Designing a minibinder against nuclear factor 7, brain-like

This site asks a binder to cover a few small nonpolar patches set among acidic and polar side chains, most of them on loops. Covering such patches usually favors binding, but burying a carboxylate without a partner carries a cost, so shape and charge have to be solved together. The target is nuclear factor 7, brain-like, from Eupercaria, and the sequence may represent a single domain. All structures and outcomes here come from model predictions, and none from experiment.

Target sequence: MKERVHFSPVILDPNTAYRWLHLSDDLTSVRFGETKLQLPDNPERCTERPIVLGSEGFSSGKHSWEVDVGDHQVWFLGVAKESVDRKVELSPSPEDGIWCLRFHTGNYTNGEGKTLPVTKNLQRITILLNYDTSEVSFYNSEDRTHIYTHRDTFTERVFPYFGVGKAGNAKTAEIKICQTEIPL

Starting binder, 64 residues: SSMSSEEQKKKIDKLKKEAKKKDLSESTKKVVKRIMKLLEKYSKQGKLKNLAPLIDILERILKQ

The two are predicted to dock like this:
């Protein structure tokens, strides 16, 4: 009998959001806005990269969430350790406690510069956290194909992680977190 | 940021009661529940300045 993965409808924590990021009123979507918001420099806030964290961290079990990136051209998705440095401009990597899938204008990478052989443009992505085995996996939600799995050792709570660049010429400005499982 | 700790607590309690009375959609109920959980987390940590944006968002959700 397979252990069930818990679908976790993530909401964003506005106290972690970079000041150029604008969150929807219900905290379920984010975009890089045209104005810098007047927000405090609290310890939880990411101040150097356009990042926002999910409100709930995980320290056990299997969790999944789904993100609609549409045709947006610059984003990062994954998890970050609770103690991740929010006040420095670092490329997201497992060495710094960030396990992500990165997309930059046609190029899918694992957060460490490795180009991933993705054969279809991704619009919806399922993130699967297995904390107990320290794995973060990424799947194309449209056809359930596996994209990549980070394997490491988690030693603290990890939080959903969302990086969002400017929309540019993309029609999709917002990265949206799906609040229910979408039936096939 | 101008609200005292006691004023914030009273407002949160009022919003909790209001949320229970409203006929909210199931998706909105889940969002409200997670905002309340985040309020509790920051309150327990003594990070009272982090409560204000959450209170504002909760008010906007419930005002609709």
């Amino acid at each position: 009998m397979k252990e069930r993965v818990h679908f976790s409808p993530v909401i964003l924590d506005p106290n972690t959001a970079y000041r150029w990021l604008h969150l929807s009123d219900d905290l379920t979507s984010v975009r890089f806005g045209e104005t810098k918001l007047q927000l405090p420099d609290n310890p939880e806030r990411c101040t150097e990269r356009p990042i926002v964290l999910g409100s709930e961290g995980f320290s056990s079990g299997k969790h999944s969430w789904e993100v609609d990136v549409g045709d947006h051209q610059v984003w990062f998705l994954g998890v970050a350790k609770e103690s991740v440095d929010r006040k420095v401009e670092l490329s997201p990597s497992p060495e710094d406690g960030i396990w992500c899938l990165r997309f930059h204008t046609g190029n899918y990478t694992n957060g460490e510069g490795k180009t991933l052989p993705v054969t279809k443009n991704l619009q919806r992505i399922t993130i699967l956290l297995n904390y107990d085995t320290s794995e973060v996996s990424f799947y194309n939600s449209e056809d359930r194909t596996h994209i990549y799995t980070h394997r490491d050792t988690f030693t603290e709570r990890v939080f959903p992680y969302f990086g969002v660049g400017k929309a540019g010429n993309a029609k999709t400005a917002e990265i949206k977190i799906c609040q229910t499982e979408i039936p096939l | 940021s101008s609200m005292s700790s006691e004023e914030q607590k009273k407002k949160i309690d009022k919003l909790k009661k209001e949320a229970k009375k409203k006929d909210l959609s199931e998706s909105t109920k889940k969002v409200v529940k997670r905002i309340m959980k985040l309020l509790e987390k920051y309150s327990k940590q003594g990070k009272l300045k982090n409560l204000a944006p959450l209170i504002d968002i909760l008010e906007r959700i419930l005002k609709q």

The binder meets the target with its second and third helices and the loop between them. The target offers P9, I11, P14 and L27 as nonpolar surfaces, with the acids D13, D25, D26, E44 and E56 around them. Each candidate is made from the running best and compared with it, beginning with the starting design. Mutations always refer to the binder.

Candidate 1. V31I/K47Y changes a valine in helix 2 that rests against the target's D26, and a loop lysine that forms a salt bridge with the target's E44. The pair ranks far worse and is dropped. The model finds no reliable binding arrangement, so there are no new contacts to read. Tyrosine cannot supply the positive charge that faced E44, which is a plausible cost, but this candidate does not separate the two mutations.

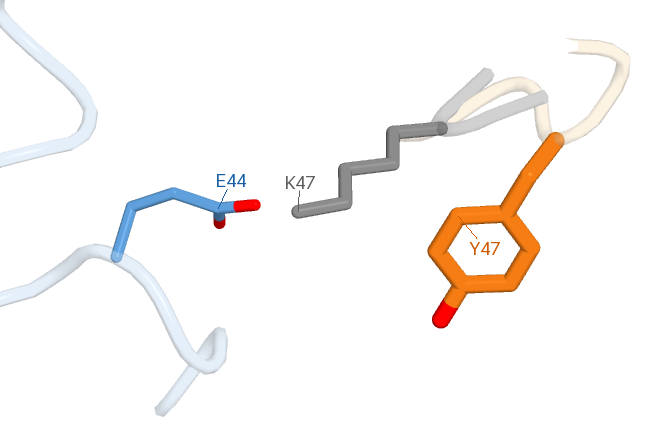
K47Y near the target's E44, laid onto the earlier design's pose, with the old side chain in gray, the new one in orange and target residues in blue. These views use one predicted model apiece and draw its polar contacts as dashes; the text goes by what most predictions agree on, which may be fewer bonds.

Candidate 2. R34E reverses the charge of a helix 2 arginine that hydrogen-bonds to the backbone of the target's P9, lies against P9 and I11, and pairs with E56. Predicted affinity falls sharply, and R34 stays. The variant cannot be placed on the target with confidence. Glutamate has no side-chain donor for the backbone bond and would put a negative charge near E56, so it probably turns an attraction into a repulsion.

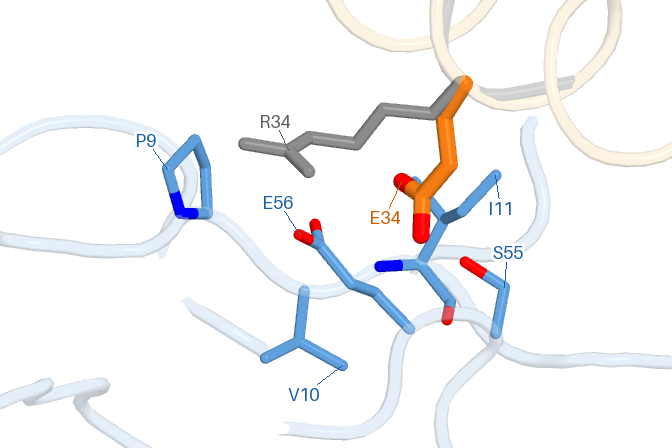
R34E laid onto the earlier design's pose, with the target's P9, I11, S55 and E56.

Candidate 3. I35V/Y42F trims two side chains in helix 2. I35 touches the target's L27, while Y42 hydrogen-bonds to D13 and sits against D13, N15 and E44. This is a much poorer predicted binder, and neither mutation is kept. No dependable complex emerges. Valine offers L27 one carbon fewer, and phenylalanine lacks the hydroxyl that served D13; either loss, or both, could be responsible.

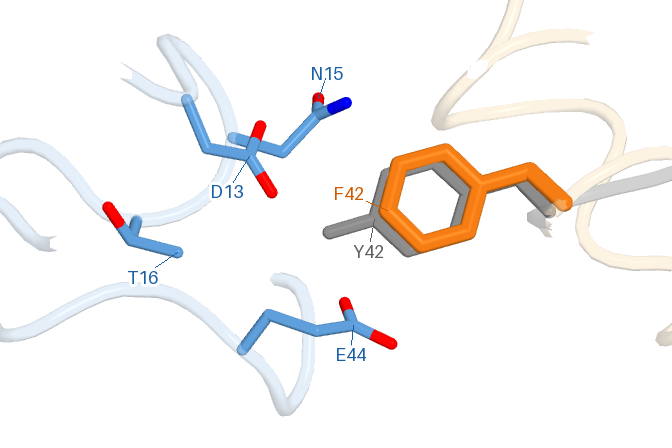
Y42F laid onto the earlier design's pose, among the target's D13, N15, T16 and E44.

Candidate 4. V31I/R60K enlarges the valine beside the target's D26 and replaces the helix 3 arginine that forms a salt bridge with D25. It ranks better and becomes the running best, carrying both mutations forward. I31 keeps the contact with D26 and also reaches the target's T28, whereas K60 only grazes D25. The extra carbon may fill space along the target's loop, though the gain cannot be assigned to either mutation alone. The D25 salt bridge appears dispensable here, and I31 is evidently compatible with a good design, which shifts suspicion in candidate 1 toward K47Y.

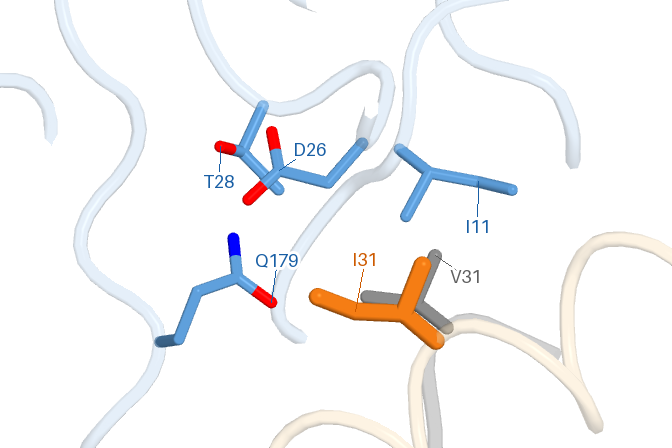
V31I with the target's I11, D26, T28 and Q179.

Candidate 5. L38I/Y42W alters the helix 2 leucine that lies against the target's D13 and S55, together with the tyrosine that hydrogen-bonds to D13. The combination is expected to hurt badly and is set aside. Its position on the target is uncertain. Isoleucine branches closer to the backbone than leucine, and tryptophan is bulkier than tyrosine and holds its donor elsewhere, so the fit around D13 may be spoiled. As in candidate 3, the tyrosine hydroxyl is gone, but a second mutation again clouds the reading.

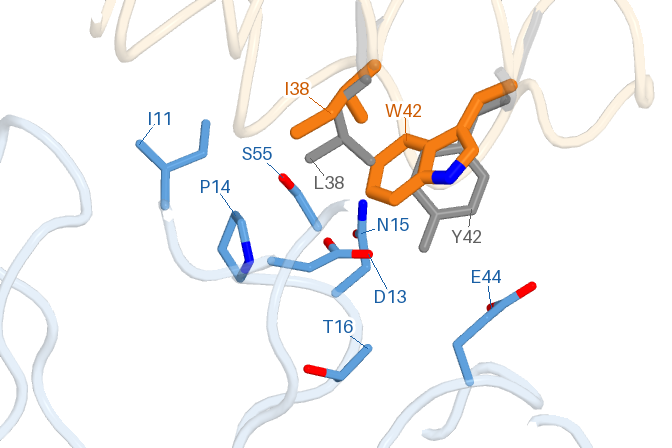
L38I/Y42W laid onto the earlier design's pose, with the target's D13, P14, N15, E44 and S55.

Candidate 6. K37P/L54M replaces a helix 2 lysine paired with the target's E56 and a helix 3 leucine in contact with P14. The result is a steep fall in predicted affinity, leaving the running best unchanged. The prediction settles on no trustworthy binding mode. Proline removes the charge and also the backbone NH that a helix needs, making it the likelier culprit, although methionine is not tested on its own.

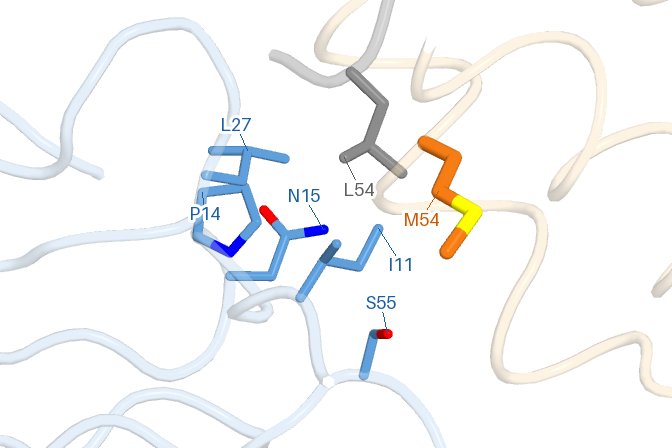
L54M with the target's I11, P14, N15, L27 and S55.

Candidate 7. I31E puts an acid in place of the isoleucine that touches the target's D26 and T28. It ranks far worse, so I31 remains. The model cannot dock this variant convincingly. A carboxylate here would probably be partly buried next to D26, paying both for lost water and for repulsion. Valine and isoleucine, each of which can support a modelled complex, avoid those costs.

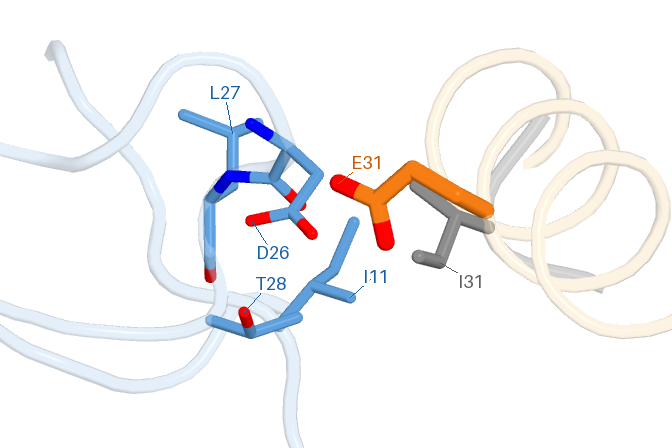
I31E laid onto the earlier design's pose, facing the target's I11, D26, L27 and T28.

Candidate 8. K49D reverses the charge of a helix 3 residue that has no persistent contact with the target. Predicted affinity rises, and this design becomes the running best, now with V31I/K49D/R60K. D49 makes no lasting contact either, so the interface does not explain the gain. One possibility is an effect within the binder: aspartate often suits the beginning of a helix, and it may ease repulsion in a lysine-rich chain.

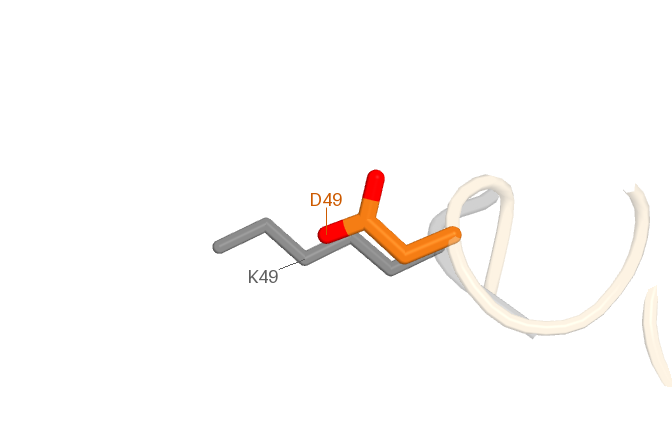
K49D, with no target residue close enough to be drawn.

Candidate 9. I61V shortens a helix 3 isoleucine that only brushes the target's D26. The variant is a far poorer predicted binder and is not retained. V61 lightly touches D25 instead. Elsewhere, the binder's N50 gains contact with the target's N42 and K60 forms a salt bridge with D25, while I31 loses T28. These exchanges do not clearly account for so large a drop. I61 may help hold the binder's helices in place, and an added salt bridge is no guarantee of a better prediction.

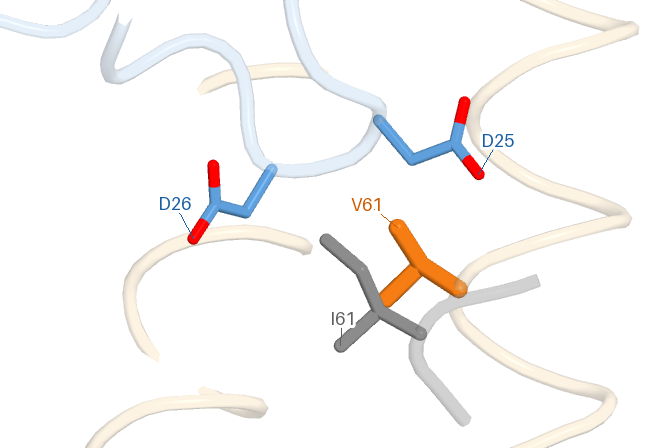
I61V beside the target's D25 and D26.

Candidate 10. R34L substitutes a nonpolar side chain for the arginine that bonds to the backbone of the target's P9, touches I11 and pairs with E56. The mutation is expected to hurt a great deal, and the arginine is kept. No well-defined complex is predicted. Leucine adds no negative charge, so repulsion cannot be the whole story at this position; the missing hydrogen bond and salt bridge probably matter in their own right.

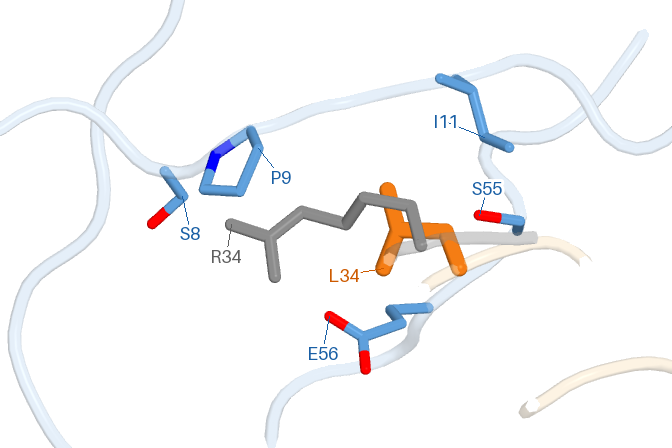
R34L with the target's S8, P9, I11, S55 and E56.

Candidate 11. P53L replaces a helix 3 proline that has only a glancing contact with the target's N15. The ranking is essentially unchanged, and the running best keeps its proline. L53 settles against the target's P14, a chemically sensible nonpolar pairing that brings no clear predicted benefit. The position seems to have room for a larger side chain, with any gain in contact perhaps offset by the loss of proline's rigidity.

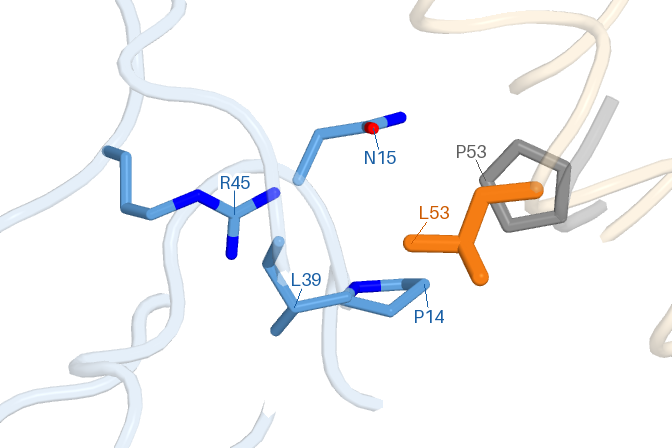
P53L with the target's P14, N15, L39 and R45.

Candidate 12. Q45K/K47Y adds a lysine in helix 2, where glutamine makes no regular contact with the target, and removes the loop lysine paired with E44. Predicted affinity falls a long way, and both mutations are discarded. K45 takes over the salt bridge to E44, while Y47 hydrogen-bonds to E44 and lies along the target's N42, P43 and E44. The binder's N50 gives up its hydrogen bond to E44 for bonds to N15 and N42. Farther off, I31 loses T28 and K37 loses its salt bridge with E56. The new local contacts may come at the expense of the fit across the rest of the site.

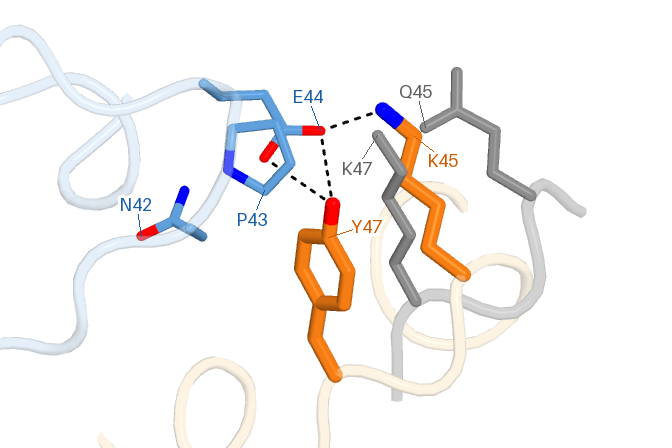
Q45K/K47Y against the target's N42, P43 and E44.

Candidate 13. R34Y places an aromatic ring where arginine engages the target's P9 backbone, I11 and E56. It ranks far below the running best, which stands. Y34 covers P9 and I11 but makes neither the backbone hydrogen bond nor the salt bridge, and the binder's K37 also parts from E56. That acid thus loses both partners, and covering the nonpolar patch seems a poor substitute.

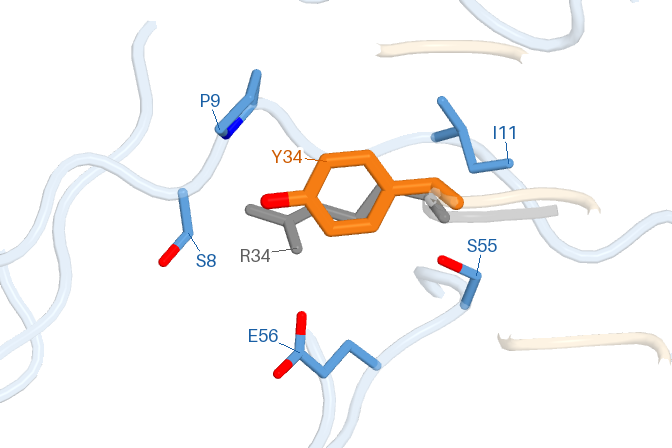
R34Y with the target's S8, P9, I11, S55 and E56.

Candidate 14. R34L/I61V combines replacement of the arginine at the target's P9, I11 and E56 with shortening of the isoleucine at the edge of D26. Together they give a much poorer predicted binder, and neither is adopted. The binder shifts on the target. L34 touches P9, I11 and E56, and V61 has no consistent contact. The binder's K30 now hydrogen-bonds to the backbone of the target's F7, and both K30 and I31 meet P9. However, I31 leaves T28, and L38 and Y42 no longer lie against D13. Each mutation ranks far worse alone, and the new position apparently compensates for neither.

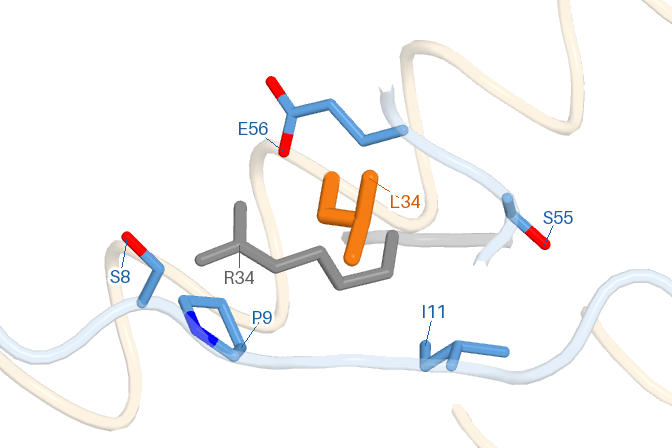
R34L in the R34L/I61V variant, with the target's S8, P9, I11, S55 and E56.

Candidate 15. R34L/K47Y removes two positive charges, the arginine that engages the target's P9, I11 and E56 and the lysine paired with E44. It ranks worse, and the running best holds. L34 lies against P9 and I11 without arginine's polar bonds, and Y47 scarcely reaches E44. Losing both salt bridges fits the direction of the result, but the contacts do not explain why the drop is milder than with R34L alone.

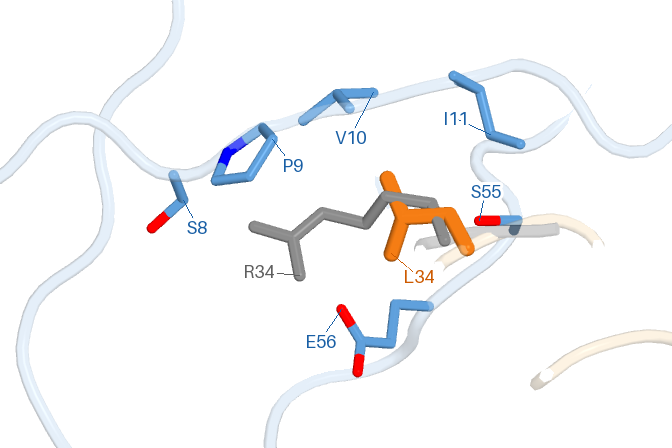
R34L in the R34L/K47Y variant, with the target's P9, V10, I11, S55 and E56.

The best design overall is candidate 8, which carries V31I/K49D/R60K. It ranks better than the starting design, and its interface is predicted with confidence.

Final sequence: SSMSSEEQKKKIDKLKKEAKKKDLSESTKKIVKRIMKLLEKYSKQGKLDNLAPLIDILEKILKQ

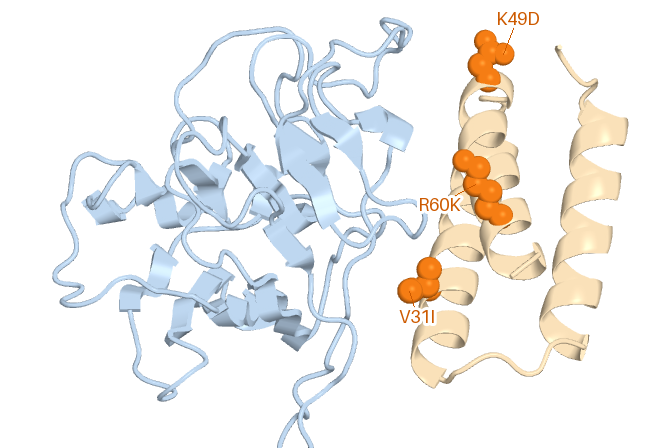
The whole final complex, with the target in pale blue, the binder in pale orange and the side chains that differ from the start as orange spheres.

For this target, the predictions favor a binder that covers the nonpolar patches while supplying partners for the acids E56, E44 and D13. The clearest preference is arginine at binder position 34, which can bond to the target's P9 backbone, touch I11 and pair with E56 all at once; glutamate, leucine and tyrosine each rank far worse there. Position 31 favors a branched nonpolar side chain, with isoleucine reaching the target's I11, D26 and T28 in the final model.

The other contacts worth preserving are the binder's K37 with E56, K47 with E44, the Y42 hydroxyl with D13, L38 with D13 and S55, I35 with L27, and L54 with P14. Their support is less direct, because these positions are changed only in pairs. The binder's N50, bonded to N15 and E44, and I57, against L27, complete the interface but are untested. Away from the main contacts, the predictions favor aspartate at 49 and isoleucine at 61, accept leucine at 53, and do not require a salt bridge from 60 to D25. They argue against acids facing D26 or E56, against trading the charges at 34 and 47 for uncharged bulk, and, more tentatively, against proline within helix 2.